# Minibinder variants against Corynebacterium acetyl-CoA acetyltransferase

The target was acetyl-CoA acetyltransferase from Corynebacterium.

Target sequence: MNTSTITRTHTTHTTFTSTLGTTTQPTHSPQPCTRSEESDPFFERFGQQLPRGLREEAQGMSWQEFIGTYGRIDTHHIRHLSQEKIGLGTFRFEADIDGTHREIVATGPINACTNLLSDMGRRIEILNFHQYRVFEGTVTFIRATNNRETCWAVGFGPSQELSAASVMSAASCRLYG

Starting binder sequence: SALAFAAFLVYVFYDEPEIEALTEEEFEEFVREFLRIYRANGGDEDDEEEVEDYLRRRYGRPR

Backbone model:
Amino acid sequence: MNTSTITRTHTTHTTFTSTLGTTTQPTHSPQPCTRSEESDPFFERFGQQLPRGLREEAQGMSWQEFIGTYGRIDTHHIRHLSQEKIGLGTFRFEADIDGTHREIVATGPINACTNLLSDMGRRIEILNFHQYRVFEGTVTFIRATNNRETCWAVGFGPSQELSAASVMSAASCRLYG
Amino acid sequence: SALAFAAFLVYVFYDEPEIEALTEEEFEEFVREFLRIYRANGGDEDDEEEVEDYLRRRYGRPR
């Protein structure tokens, strides 16, 4: 069970943290107001805009509502994703998914995650991928489909591959429950 | 570093004034819950004690 869901009921209070306020240039040098100013929970909290399709969908959500909608992981949580090069452009990936150790050969972290989930009956195709580094955290947004439904998801991690595993886990839950 | 990632996660998942207002018992539960979030979001488990020490220093709750 993903325990982050439980903590998302906290109300948002912006306390200055050196990690957030110091790492981003003021991205709002004031320019892009040709569209109606829209409430963007990621911009309000991190100073970066959500990807356009997600921003339109999430307009007006609180940050806690956003996290609980797009970042919830209830099952098939891909954890401890790691890789070892075994050939030219080829890696052995290992992960723990719901307490079971798994491995797979793949070309990259996203490919590994899709293959791992597909082997568990959760085929996912990625339509859009956006990844942002915020100090020591990596935030990933994807738009994904299983050919019945399409959704956005958000993931977090200390590295690109762990953030990707987080977002793929969230997308899996949104598409399959 | 693990401490910077932990700080990022506090910012992602919590409101600071609510953490500052916790009782001693609630703070201990916050630490346990935070470490679960840390692990769930890819935190290095070898650094969990250092992360806990950081939280206690940040919020004035040393062991």

All structures and binding outcomes here were computed, and none was checked by experiment.

## 1. Phe5Asp and Glu33Leu

In the starting binder, Phe5 in helix 1 lay against target Gly137, Gly157 and Pro158, while Glu33 in helix 3 had no stable partner. Computed binding went down sharply, and the variant could not be placed reliably. Glycine and proline offer a shallow surface suited to an aromatic ring, which a short, charged aspartate probably covered poorly.

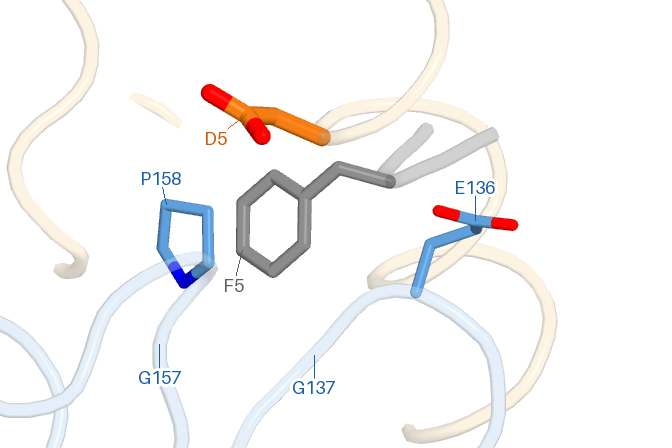
Phe5Asp, with the old side chain in gray, the new one in orange, and target Glu136, Gly137, Gly157 and Pro158 in blue. Only one of the repeated predictions is pictured each time, with dashes for its possible hydrogen bonds; the discussion ignores those that don't recur across predictions.

## 2. Tyr11Leu and Val12Leu

In helix 1, Tyr11 hydrogen-bonded to target Arg45 and leaned on it and Phe46. Val12 touched target Phe46 and Phe156, with a backbone hydrogen bond to Trp63. The pair was predicted to be damaging, and no dependable binding arrangement emerged. Leucine may have been too large for the space around Val12, although the mutations were not separated.

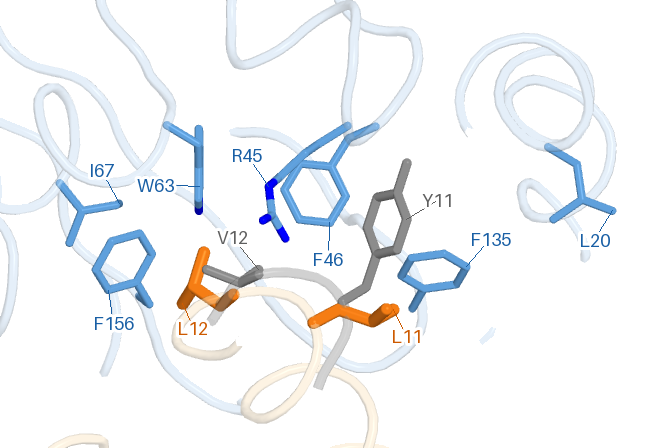
Tyr11Leu and Val12Leu with target Arg45, Phe46, Trp63 and Phe156.

## 3. Glu18Tyr and Ile37Thr

Neither Glu18 in helix 2 nor Ile37 in helix 3 touched the target consistently. By the model, the variant was less likely to bind than the starting design. The binder shifted, but the new residues also lacked lasting partners, so the contacts did not explain the loss.

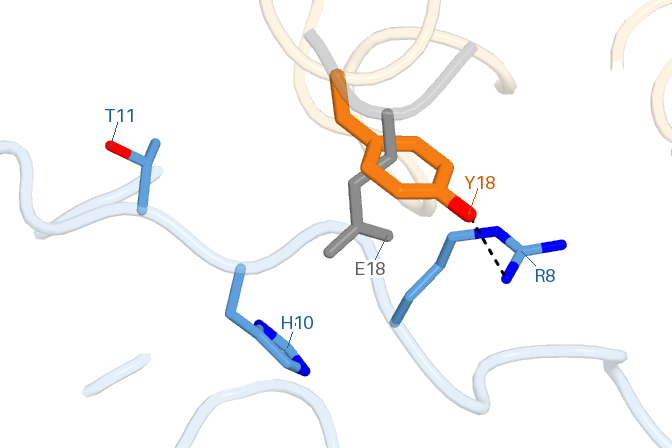
Glu18Tyr shown with target Arg8, His10 and Thr11.

## 4. Tyr11Ser and Tyr14Phe

Tyr11 rested on target Arg45 and Phe46, and Tyr14, in the following loop, hydrogen-bonded to Arg45 through its backbone. Computed binding went up, and this variant became the current lead.

Both positions kept their backbone bonds to target Arg45 as the binder moved. Ser11 gave up the tyrosine's side-chain contacts, while Phe14 gained packing against target Phe16. The new aromatic contact may have helped, or the small serine may have let the helix settle differently.

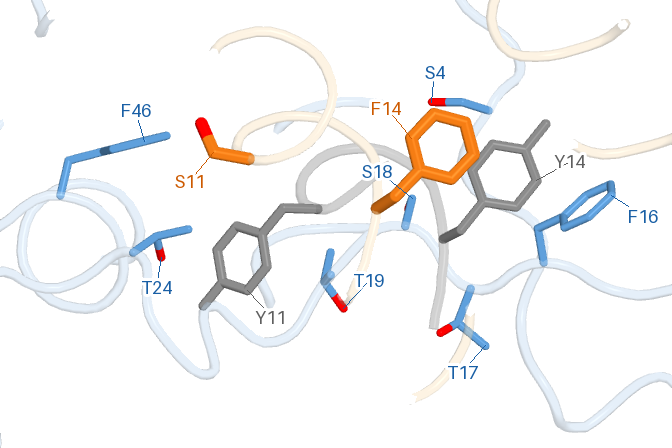
Tyr11Ser and Tyr14Phe with target Phe16, Thr17, Ser18 and Phe46.

## 5. Phe5Ile and Leu22Arg

Phe5 covered target Gly137, Gly157 and Pro158, and the binder's loop residue Leu22 grazed target Phe16. The result was a large predicted loss against the current lead, with no well-defined complex. Isoleucine is still hydrophobic, which suggested that position 5 also needed the ring's flat shape, though Arg22 could have contributed.

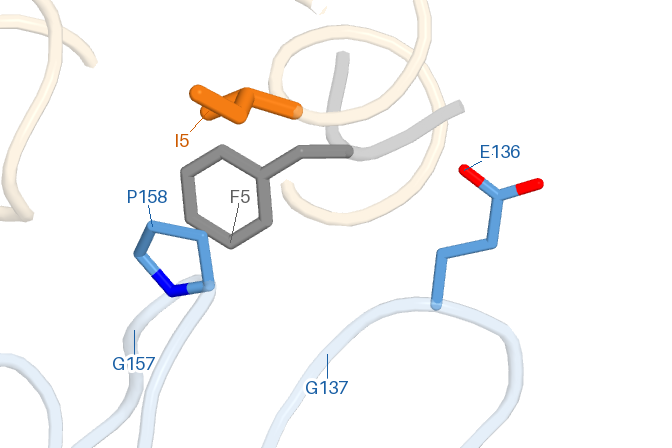
Phe5Ile beside target Glu136, Gly137, Gly157 and Pro158.

## 6. Phe8Ile and Glu33Asp

Phe8 in helix 1 sat against target Val134, Gly137 and Phe156, whereas Glu33 only brushed target Phe16. The model rated this variant much less likely to bind and gave it no reliable placement. The shorter, branched isoleucine probably could not fill the hydrophobic space that the ring had occupied.

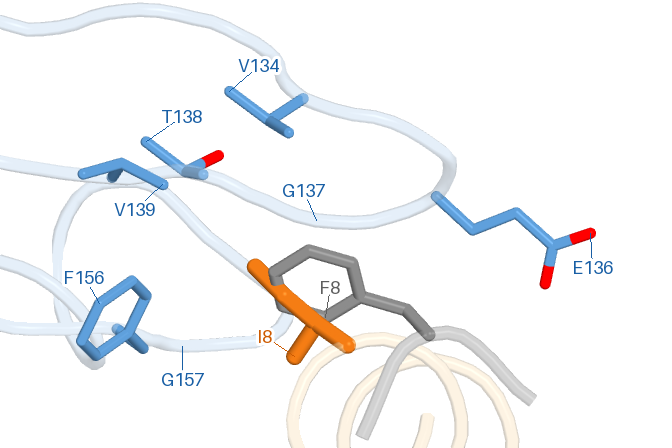
Phe8Ile among target Val134, Gly137, Val139 and Phe156.

## 7. Phe5Val and Leu22Val

Valine replaced both Phe5, which lay over target Gly137, Gly157 and Pro158, and Leu22, which just reached target Phe16. Computed binding fell steeply, leaving the binder's position uncertain. Aspartate, isoleucine and valine at position 5 had now each accompanied a large loss, pointing to the missing ring as the likely common cause.

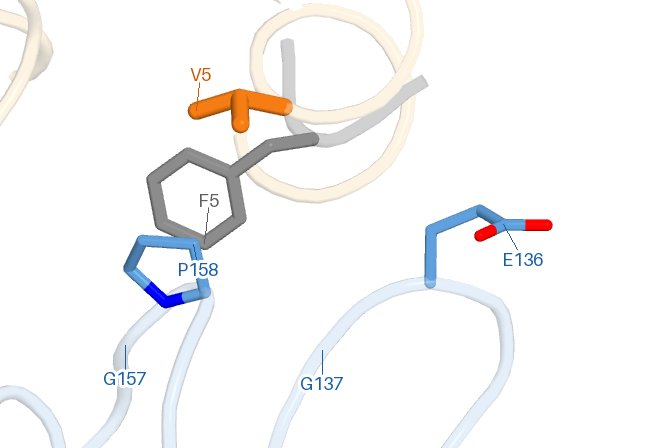
Phe5Val with target Glu136, Gly137, Gly157 and Pro158.

## 8. Phe8Ile and Leu22Tyr

Phe8 contacted target Val134, Gly137 and Phe156, and Leu22 lay at the edge of target Phe16. These mutations were predicted to be severely damaging, and the model did not settle on a complex. A similar result for Phe8Ile with a different companion strengthened the inference that this site needed a large aromatic side chain.

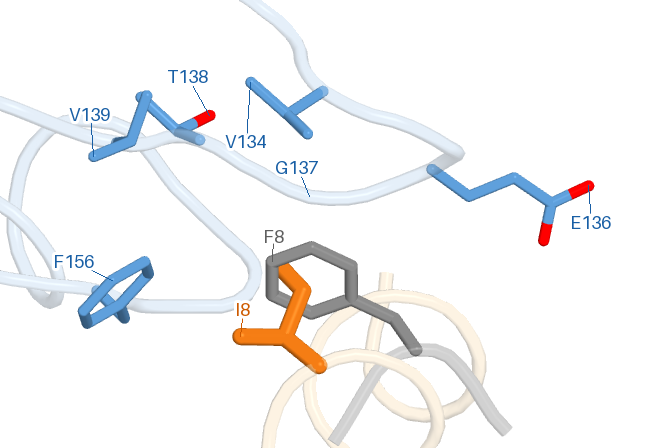
Phe8Ile beside target Val134, Gly137, Val139 and Phe156.

## 9. Val12Tyr and Asn41Leu

Val12 nestled against target Phe46 and Phe156, while Asn41 in helix 3 lightly touched target Phe156, Gly157, Pro158 and Ser166. A large predicted loss followed, with no trustworthy structure from which to read contacts. As with leucine at position 12, crowding was plausible, since tyrosine needs far more room than valine.

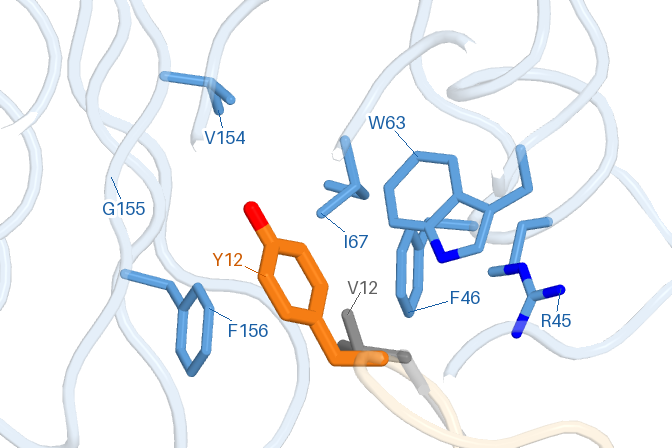
Val12Tyr among target Phe46, Trp63, Ile67 and Phe156.

## 10. Asp15Thr and Ala40Thr

The binder's loop residue Asp15 formed a salt bridge with target Arg45, and Ala40 in helix 3 made a backbone hydrogen bond to target His77. Computed binding dropped far below that of the current lead.

Thr40 kept its bond and added packing on His77, but Thr15 hardly reached Arg45. The binder shifted, and its Phe13 came away from target Phe156. Losing the charge pair and that aromatic contact probably outweighed the added packing.

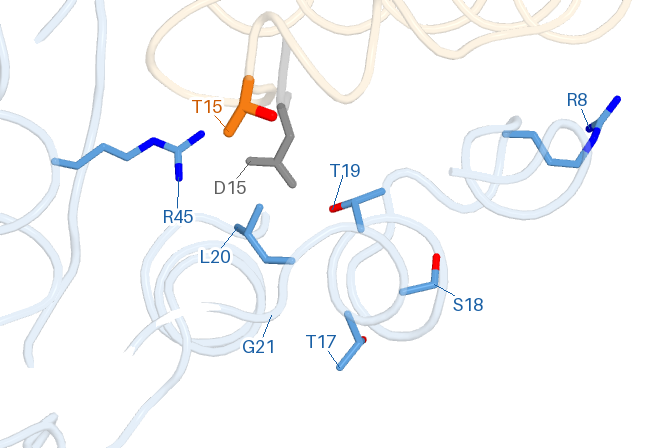
Asp15Thr with target Arg45, Thr17, Ser18 and Thr19.

## 11. Ala4Arg and Ser11Arg

Ala4 in helix 1 rested on target Glu136, and Ser11 held target Arg45 through a backbone hydrogen bond. The variant was less likely to bind, by the model.

Arg4 formed a salt bridge with Glu136, and Arg11 added a bond to the Arg45 backbone and packing on target Phe46 and Phe135. Elsewhere, binder Glu45 lost its hydrogen bond to target His80. With so much added contact, the reason for the loss was unclear.

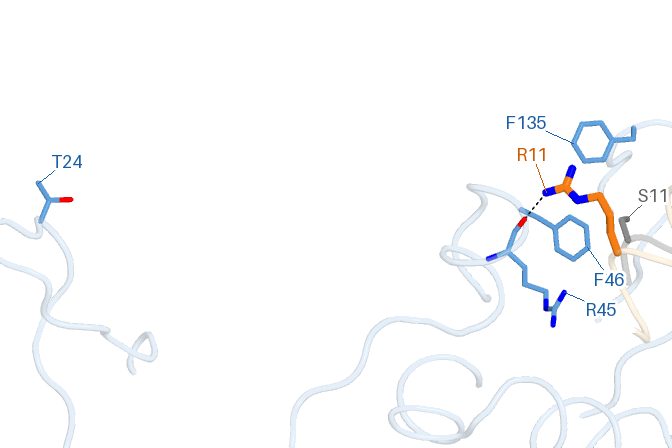
Ser11Arg with target Thr24, Arg45, Phe46 and Phe135.

## 12. Leu35Val and Asn41Phe

In helix 3, Leu35 had no persistent target contact, and Asn41 only skimmed target Phe156, Gly157, Pro158 and Ser166. The pair was predicted to be advantageous and was carried into the current lead.

Val35 stayed out of contact, while Phe41 packed against target Phe156 and Ser166, plausibly filling a loose spot. The binder also moved. Its Glu45 lost bonds to target Arg79 and His80, but its Arg39 escaped the like charge of Arg79.

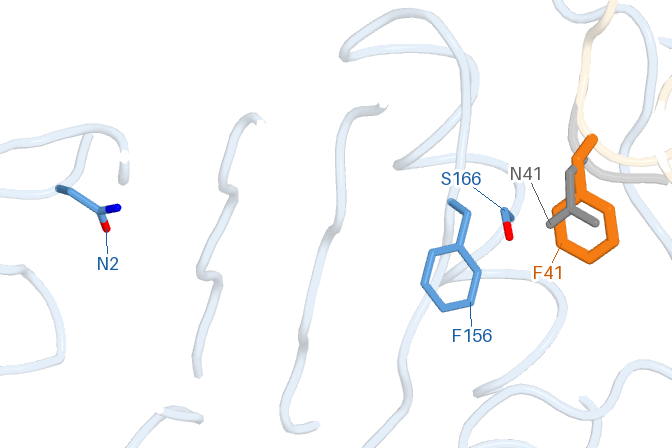
Asn41Phe with target Asn2, Phe156 and Ser166.

## 13. Ser11Arg and Phe41Asn

In the current lead, Ser11 bonded to target Arg45 and touched Phe46, while Phe41 lay against target Phe156 and Ser166. Computed binding went down. In the shifted complex, Arg11 kept the backbone bond and reached target Phe135, but Asn41 made only glancing contacts. The arginine apparently did not make up for the missing ring.

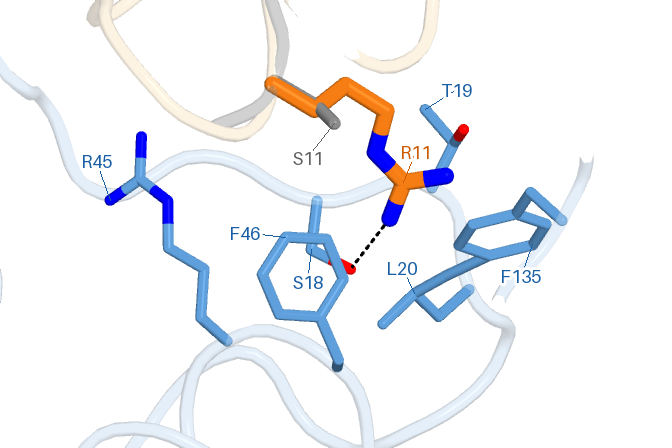
Ser11Arg near target Arg45, Phe46 and Phe135, with the old binder overlaid on the new pose.

## 14. Phe41Asn and Glu45Gln

Phe41 packed against target Phe156 and Ser166, and Glu45 in binder helix 4 had a marginal contact with target His80. This combination brought a large predicted loss. The binder shifted, with Asn41 only skirting the surface and Gln45 finding no regular partner. Removing the ring again seemed costly, although the lost negative charge may also have mattered.

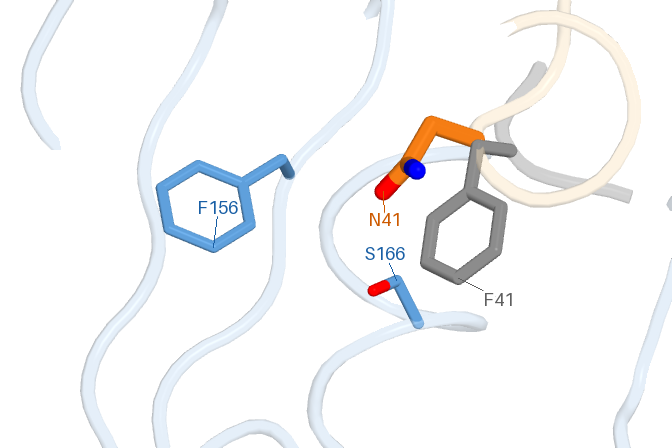
Phe41Asn beside target Phe156 and Ser166.

## 15. Ala4Gly and Ser11Arg

Ala4 sat against target Glu136, and Ser11 contacted target Arg45 and Phe46. By the model, this variant was more likely to bind, and it became the current lead.

Gly4 scarcely touched Glu136, but the binder moved and its Ser1 gained a backbone hydrogen bond to that residue. Arg11 packed against target Phe46 and Phe135 and added a bond to the backbone of Arg45, despite their like charges. Ser11Arg had featured in earlier losses, so any benefit seemed to depend on context, perhaps a small residue at position 4 together with Phe41.

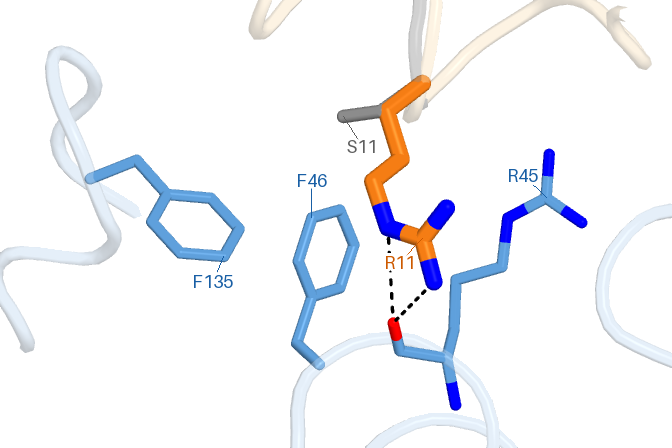
Ser11Arg with target Arg45, Phe46 and Phe135, the old binder superimposed on the new pose.

## 16. Arg11Phe and Phe41Arg

Arg11 engaged target Arg45, Phe46 and Phe135, while Phe41 now rested on target His77 and Phe156. Exchanging the two side chains was predicted to be highly damaging.

Phe11 packed against Arg45 and Phe46 but lacked the side-chain hydrogen bond, and Arg41 traded aromatic packing for a hydrogen bond to target Ser166. Binder Phe5 also slipped off target Gly137. The new polar contact was probably a poor substitute for the lost packing.

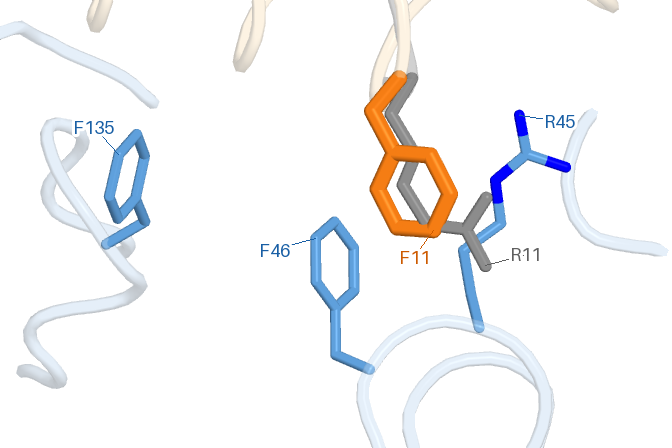
Arg11Phe beside target Arg45, Phe46 and Phe135.

## 17. Gly4Gln and Phe41Asn

Gly4 lay just within reach of target Glu136, and Phe41 contacted target His77 and Phe156. Computed binding went down heavily. Binder Gln4 and Phe8 both gained packing on Glu136, but Ser1 lost its bond there, Phe5 left target Gly137, and Asn41 made little contact. Bulk at position 4 and the absent ring may both have unseated the binder.

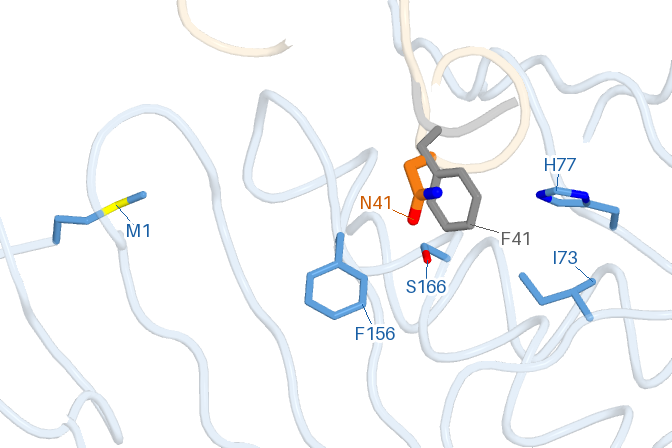
Phe41Asn with target Ile73, His77, Phe156 and Ser166.

## 18. Gly4Lys and Phe41Asn

The mutations again replaced Gly4, beside target Glu136, and Phe41, against target His77 and Phe156. The model found the variant far less likely to bind. Lys4 formed no salt bridge with Glu136, and Asn41 sat loosely. The binder shifted and lost the bonds from its Ser1 to Glu136 and from its Arg11 to the target Arg45 backbone. Every variant carrying Phe41Asn had fared worse, which implicated that mutation without isolating it.

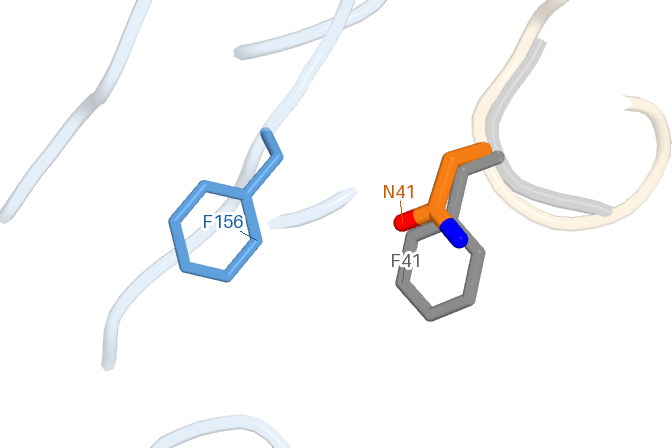
Phe41Asn beside target Phe156, with the old binder laid over the new pose.

## The final design and what the predictions favored

Variant 15 was the best overall, with a confidently modelled interface and a large predicted gain over the start. It differed from the starting binder by Ala4Gly, Tyr11Arg, Tyr14Phe, Leu35Val and Asn41Phe.

Final binder sequence: SALGFAAFLVRVFFDEPEIEALTEEEFEEFVREFVRIYRAFGGDEDDEEEVEDYLRRRYGRPR

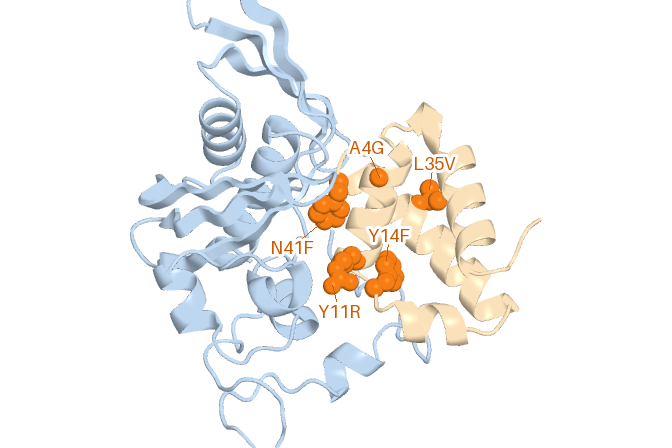
The final complex, with the target in pale blue, the binder in pale orange, and side chains that differ from the start as orange spheres.

The predictions favored an aromatic binder face centered on target Phe156. Binder Phe5 covered target Gly137, Gly157 and Pro158, and Phe8 lay among target Phe46, Val134, Gly137, Val139 and Phe156. A compact Val12 fitted beside target Phe46 and Trp63, while Phe13 and Phe41 met target Phe156 and reached Ile67 and His77, respectively.

Around this core, the favored design made backbone hydrogen bonds from binder positions 1, 12 and 40 to target Glu136, Trp63 and His77, and from positions 11 and 14 to target Arg45. Arginine at position 11 was favored alongside Gly4 and Phe41, and an acidic residue at position 15 appeared worth keeping.

Because mutations came in pairs, each single-position preference remained an inference. The predictions argued against removing the rings at binder positions 5, 8 and 41, enlarging Val12, or placing a long side chain at position 4, even when the replacement offered a new salt bridge or hydrogen bond.